# Substitutions in a minibinder against a carrier domain-containing protein

The target was a carrier domain-containing protein from the Bacteroidota/Chlorobiota group.

Target sequence: MVEIDSVKSKVEEHILSSSFNEKSKIEEDTMIFKEGILDSMGLMTLITFLEEEFGIATQDTDLVEENFETINAITNFVSQKLS

Starting binder sequence: PSAVERLQAIFDQAREMYREAGIDGDEEYLRLVAEVEDALEAFDESGEDPADFAIAMGALFRLLQLYKELTGDFSHIRLAFKLANVRLRYRRSQ

Co-folded model of the target and the binder:
Amino acid sequence: MVEIDSVKSKVEEHILSSSFNEKSKIEEDTMIFKEGILDSMGLMTLITFLEEEFGIATQDTDLVEENFETINAITNFVSQKLS
Amino acid sequence: PSAVERLQAIFDQAREMYREAGIDGDEEYLRLVAEVEDALEAFDESGEDPADFAIAMGALFRLLQLYKELTGDFSHIRLAFKLANVRLRYRRSQ
């Protein structure tokens, strides 16, 4: 439980720092790519960040929009990889 | 398929997207196409050297980003996920 909140906070901070021209707050269910908060380069940077920050390994089947489209989705994905 | 073959397939799909959108005459697009072609050739000739891989990946991501800039269309993101997939496979093979 505490680890999940820590994961969410770190993901949130990364995404906010990556979208300088966006809102100062991004909701957990905001569609990050569809709303233009991140682009294709931002996707690659996000994946690198997740692997380095949390020590997880991403597989081919993990790289689908459902796993990365929102902060909630990313948090759940990372939490599953850590368990 | 080899990493160069996987990147070539994505490059082919990206060019098809540009052609279908009617923007494959854009000057920056044509410049990026040449850049990707050169990078993929170098990547293949070097035996898939990591430095050449990085150059090819960067050129392809810029090509996808330009598509979004020209069209406002979100559909480029599917290919970006495919590029991310190739990178993971390549890193594992190193």
């Amino acid at each position: 439980m505490v680890e999940i909140d820590s994961v969410k906070s770190k993901v949130e901070e990364h995404i906010l720092s990556s979208s300088f021209n966006e809102k100062s707050k991004i909701e957990e269910d905001t569609m990050i790519f569809k709303e233009g908060i991140l682009d294709s380069m931002g996707l690659m940077t996000l994946i690198t960040f997740l692997e380095e920050e949390f020590g997880i390994a991403t597989q081919d089947t993990d790289l689908v929009e459902e796993n990365f489209e929102t902060i909630n989705a990313i948090t759940n994905f990372v939490s599953q990889k850590l368990s | 398929p080899s990493a160069v073959e996987r990147l070539q397939a994505i490059f082919d799909q990206a060019r098809e997207m540009y052609r279908e959108a009617g923007i494959d005459g854009d000057e920056e697009y044509l410049r990026l196409v040449a850049e990707v072609e050169d990078a993929l050739e170098a990547f293949d000739e070097s035996g898939e050297d990591p430095a050449d891989f990085a150059i090819a990946m960067g050129a392809l991501f810029r090509l996808l980003q330009l598509y979004k800039e020209l069209t406002g269309d979100f559909s480029h993101i599917r290919l970006a996920f495919k590029l991310a997939n190739v990178r993971l496979r390549y890193r594992r093979s190193q």

All structures and binding outcomes here were predicted computationally, and none was measured.

## 1. F74S

F74S left predicted affinity about the same. In a binder loop, F74 had rested against target F33 and K34, and serine kept only K34. Elsewhere, binder I77 reached target E65, and binder R92 formed a salt bridge with target D60. Either the ring contributed little or these gains offset its loss. The starting design remained the reference, the best so far and the basis for the next trial.

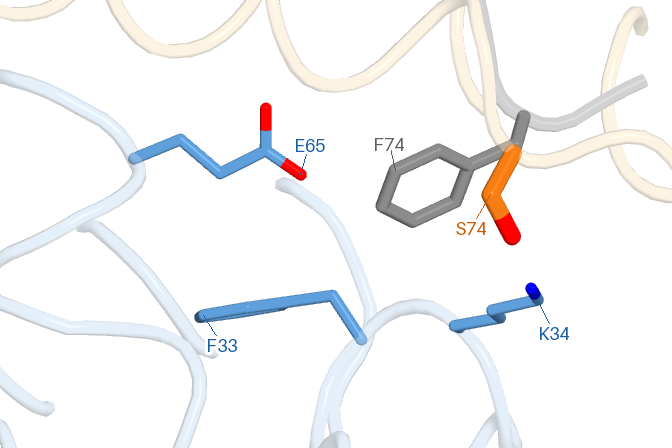
F74S beside target F33, K34 and E65, with the old side chain gray, the new one orange and target residues blue. These views use one predicted model apiece and draw its polar contacts as dashes; the discussion ignores those that don't recur across predictions.

## 2. Q65Y

Predicted affinity fell with Q65Y. The glutamine, on binder helix 3, had only grazed target D39 and S40, and with tyrosine the complex could not be modelled reliably. The ring may have been too bulky for this spot.

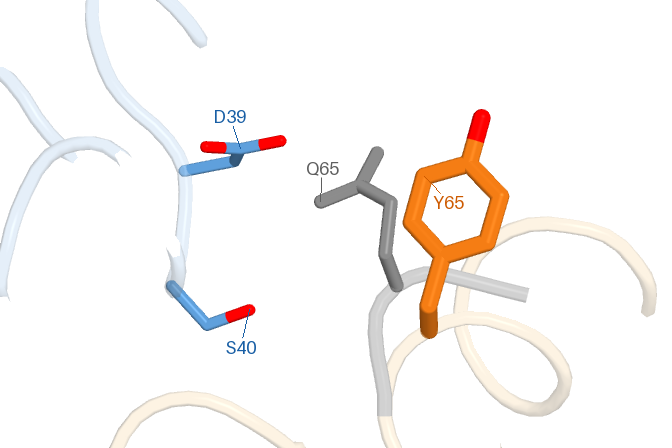
Q65Y with target D39 and S40.

## 3. I77T

I77T ranked worse than the reference. On binder helix 4, I77 had lain against target F33 and S40, while the threonine variant gave no dependable binding arrangement. A smaller, more polar side chain plausibly covered the target's aromatic ring less well.

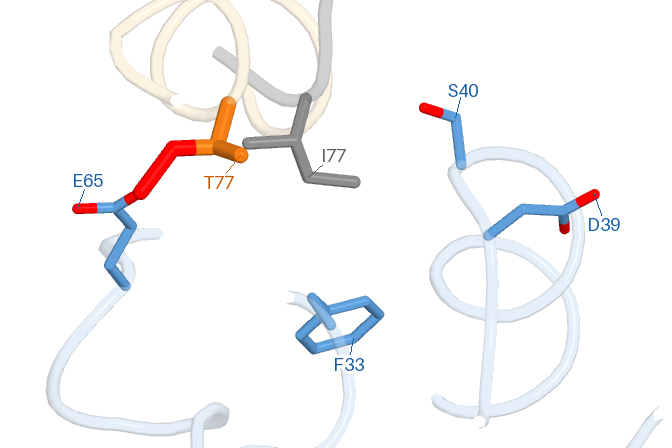
I77T among target F33, D39, S40 and E65.

## 4. F61L

With F61L, predicted affinity rose sharply. Phenylalanine on binder helix 3 had contacted target S40 and M44, and leucine kept both while adding M41. Its branched side chain probably fitted against the flexible methionines better than a broad, rigid ring. This variant became the reference.

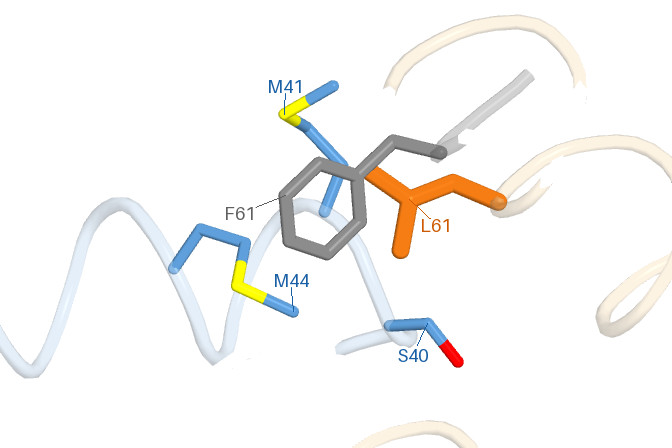
F61L next to target S40, M41 and M44.

## 5. D52E

D52E made no appreciable difference to the ranking and was not kept. Neither acid at this position on binder helix 3 made persistent contact with the target, so lengthening the side chain presumably had little to act on.

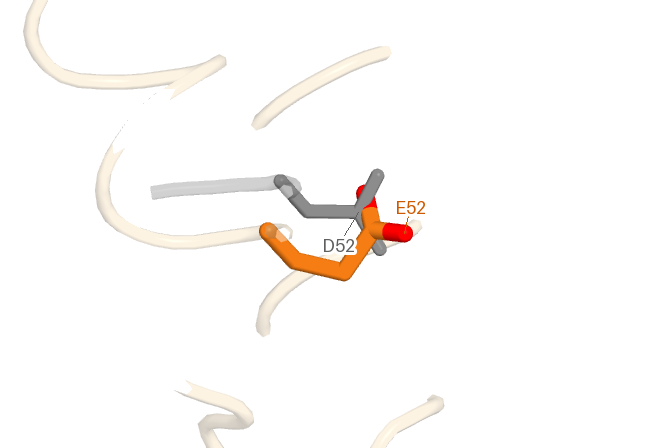
D52E, with no target residue near enough to be drawn.

## 6. R91L

Predicted affinity held roughly steady with R91L. In the reference, R91 on binder helix 4 only brushed target T48 and E51, and leucine found no lasting partner. The position appeared peripheral, and arginine stayed.

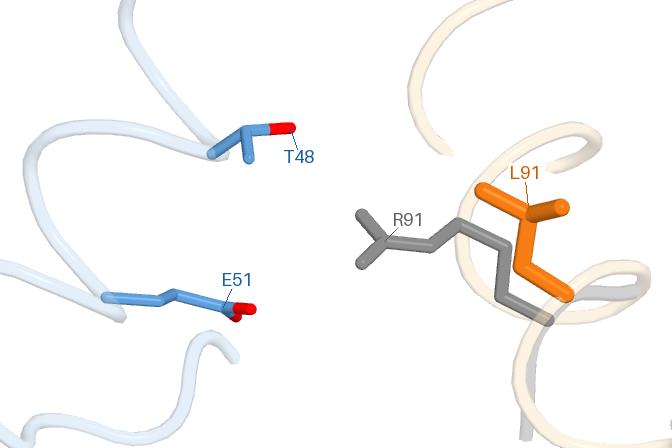
R91L with target T48 and E51.

## 7. A84L

A84L was expected to hurt binding severely. The alanine on binder helix 4 had sat against target M44, and the leucine variant could not be placed on the target with confidence. A space suited to a methyl group probably could not take the larger side chain.

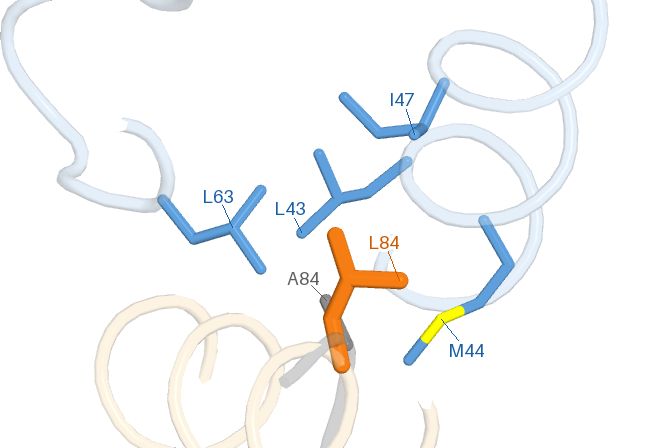
A84L among target L43, M44, I47 and L63.

## 8. F81L

F81L decreased predicted affinity. From binder helix 4, F81 had spanned target L43, L63, V64, E65 and F68, a largely hydrophobic patch. Leucine retained all but E65. Binder I77 picked up that residue, and binder Q65 gained a hydrogen bond to the backbone of target S40, but these did not compensate. The aromatic ring likely filled the patch more completely.

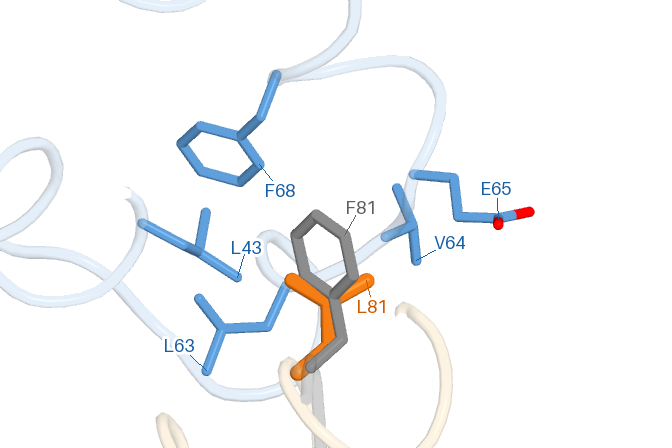
F81L with target L43, L63, V64, E65 and F68.

## 9. L61N

The L61N variant ranked worse. Asparagine hydrogen-bonded to target S40 and still touched M41, but gave up leucine's contact with M44, which binder M57 and L83 now met instead. A polar amide seemed a poor exchange for nonpolar packing beside the methionines, so L61 stayed.

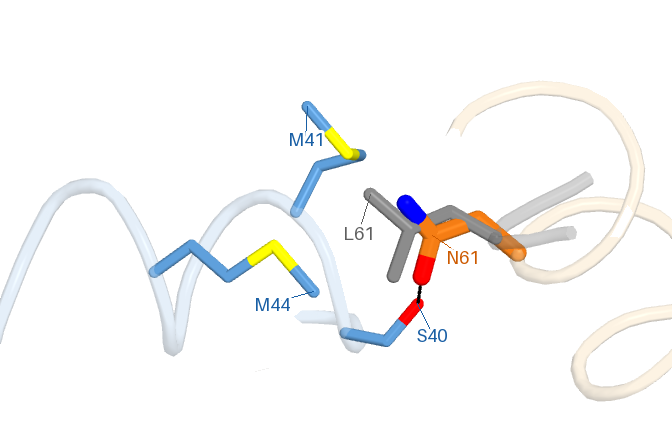
L61N beside target S40, M41 and M44.

## 10. N85V

N85V increased predicted affinity and was carried forward. On binder helix 4, both side chains contacted target D60 and L63. Elsewhere, binder Q65 settled against target D39, and binder L88 lost target T58. The unchanged partners at position 85 did not explain the gain, though nonpolar valine may have suited target L63 better than an amide did.

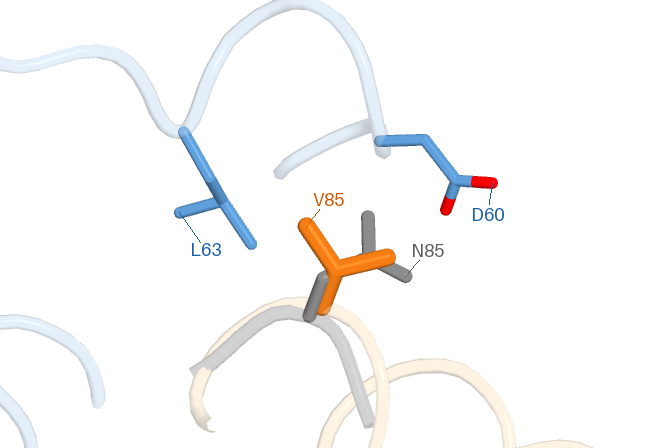
N85V with target D60 and L63.

## 11. L88Y

Predicted affinity decreased with L88Y. Leucine on binder helix 4 had met target Q59, D60 and L63, whereas tyrosine exchanged L63 for T58. Binder R92 also lost its hydrogen bond to the backbone of target T58. Losing that bond, the hydrophobic contact or both could account for the decline.

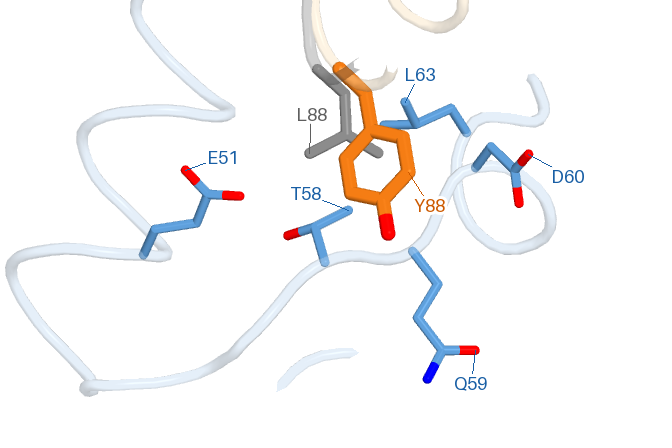
L88Y among target E51, T58, Q59, D60 and L63.

## 12. A84L

A84L, now made on the reference containing V85, ranked far worse. This time leucine was modelled against target L43, I47 and L63 as well as alanine's partner M44, and binder I77, A80 and L83 gained contacts too. However, binder R87 lost its packing against target M44 and its hydrogen bond to that residue's backbone, while binder R92 lost its bond to the backbone of target T58. The extra bulk probably displaced helix 4 enough to outweigh the added packing.

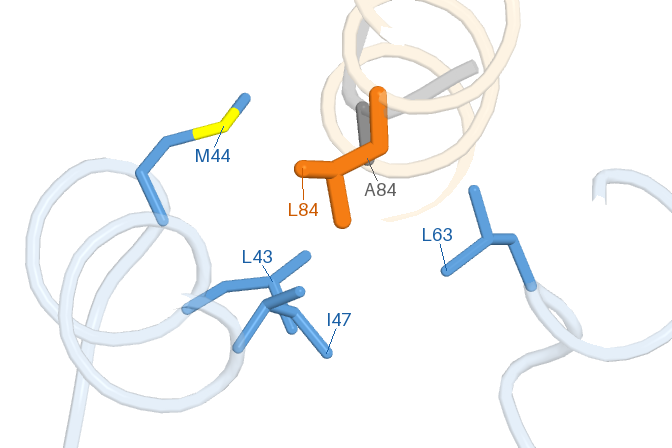
A84L with target L43, M44, I47 and L63.

## 13. F74T

F74T was expected to help binding, and the variant became the reference. Threonine in the binder loop kept target K34 and let go of F33, while binder A80 gained contact with target S40. A smaller residue may have let the neighbouring helix settle more favourably. Serine had been neutral in an earlier background, however, so threonine's shape or the intervening substitutions may also have mattered.

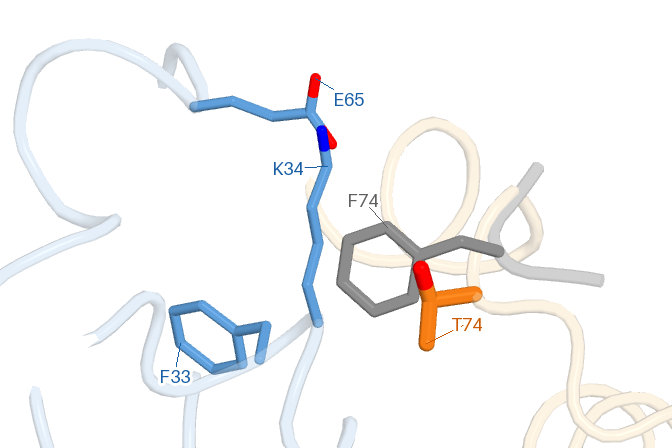
F74T near target F33, K34 and E65.

## 14. R89E

With R89E, predicted affinity fell. Arginine on binder helix 4 had leaned against target D60 and formed a salt bridge with it. Glutamate put a negative charge beside that same aspartate, most likely turning attraction into repulsion.

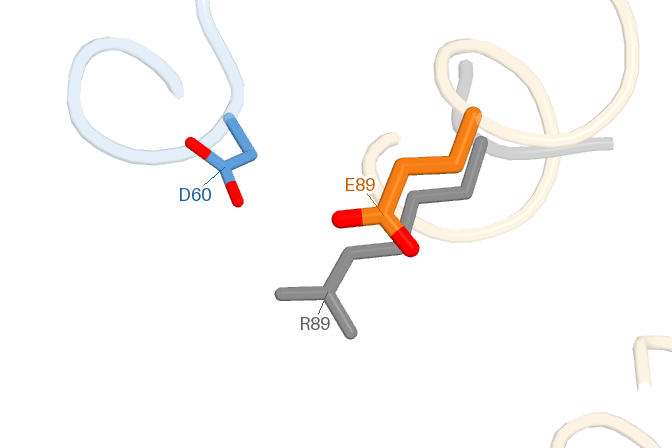
R89E beside target D60.

## 15. Q65D

Q65D ranked better and was adopted into the reference. Where glutamine had only skimmed target D39 and S40, aspartate nestled against both and hydrogen-bonded to the S40 side chain and the backbone of S40 and M41. The backbone of binder L61 also bonded to target S40, and binder I77 shifted from target E65 to D39. A short carboxylate is a good acceptor for backbone amides and hydroxyls, and these bonds apparently outweighed the nearby negative charge of target D39.

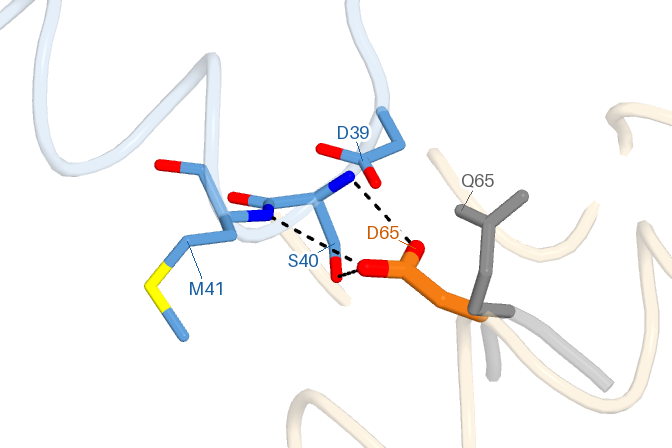
Q65D with target D39, S40 and M41.

## 16. R87L

R87L lowered predicted affinity. Leucine on binder helix 4 still touched target M44 but could not reproduce arginine's hydrogen bond to its backbone. Neighbouring contacts also shifted: among other changes, binder L88 traded target Q59 and D60 for T58, and binder R91 bonded to target T48. The missing backbone bond was a likely cause, though the rearrangement may have contributed.

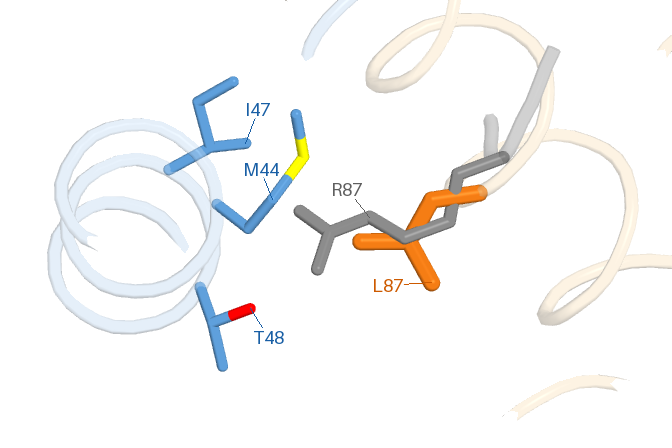
R87L next to target M44, I47 and T48.

## 17. K68F

K68F ranked about level with the reference and was not retained. Lysine on binder helix 3 had scarcely reached target G36. Phenylalanine made fuller contact there, while binder I77 lost target D39. Glycine offers little surface, so any gain may have been small or cancelled out.

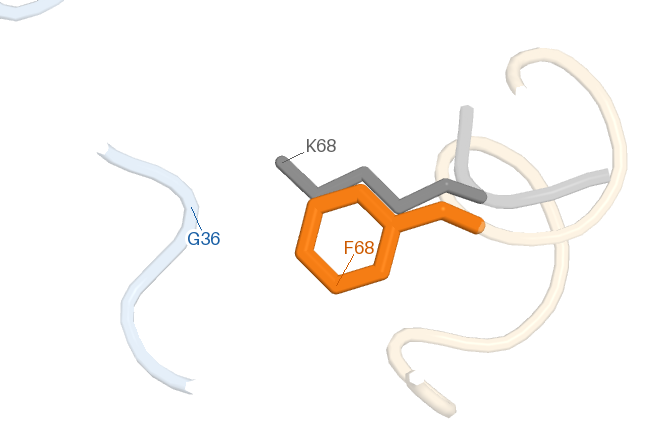
K68F beside target G36.

## The final design and what the predictions favored

The best design was the one from trial 15, which carried F61L, Q65D, F74T and N85V. It ranked far better than the start, and its interface was predicted with confidence.

Final binder sequence: PSAVERLQAIFDQAREMYREAGIDGDEEYLRLVAEVEDALEAFDESGEDPADFAIAMGALLRLLDLYKELTGDTSHIRLAFKLAVVRLRYRRSQ

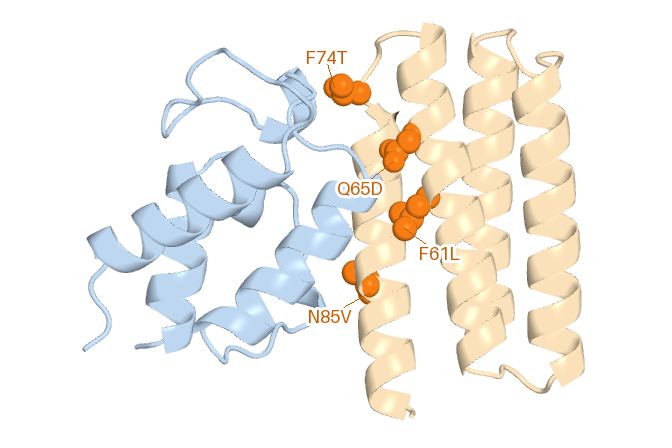
The whole final complex, with the target pale blue, the binder pale orange and side chains that differ from the start as orange spheres.

The predictions favored closely fitted nonpolar side chains on binder helices 3 and 4. Leucine at 61 suited target M41 and M44, phenylalanine at 81 covered the patch around target L43, L63 and F68, and isoleucine at 77 met target F33. Position 84 did best as a small alanine against target M44, with valine at 85 and leucine at 88 beside target L63. In the binder loop, threonine was preferred at 74, where it touched both target F33 and K34 in the final model.

Around that core, the favored polar residues had specific partners. Binder D65 hydrogen-bonded to target S40 and M41, binder R87 to the backbone of target M44, and binder R89 paired with target D60. Binder R92 engaged target T58 and D60, though it was never substituted. Changes at binder positions 52, 68 and 91 made little difference.

In the binder, the predictions argued against added bulk at 84 above all, and also against tyrosine at 65 or 88, polar replacements at 61 or 77, a smaller side chain at 81, loss of the hydrogen bond donor at 87, and a negative charge at 89.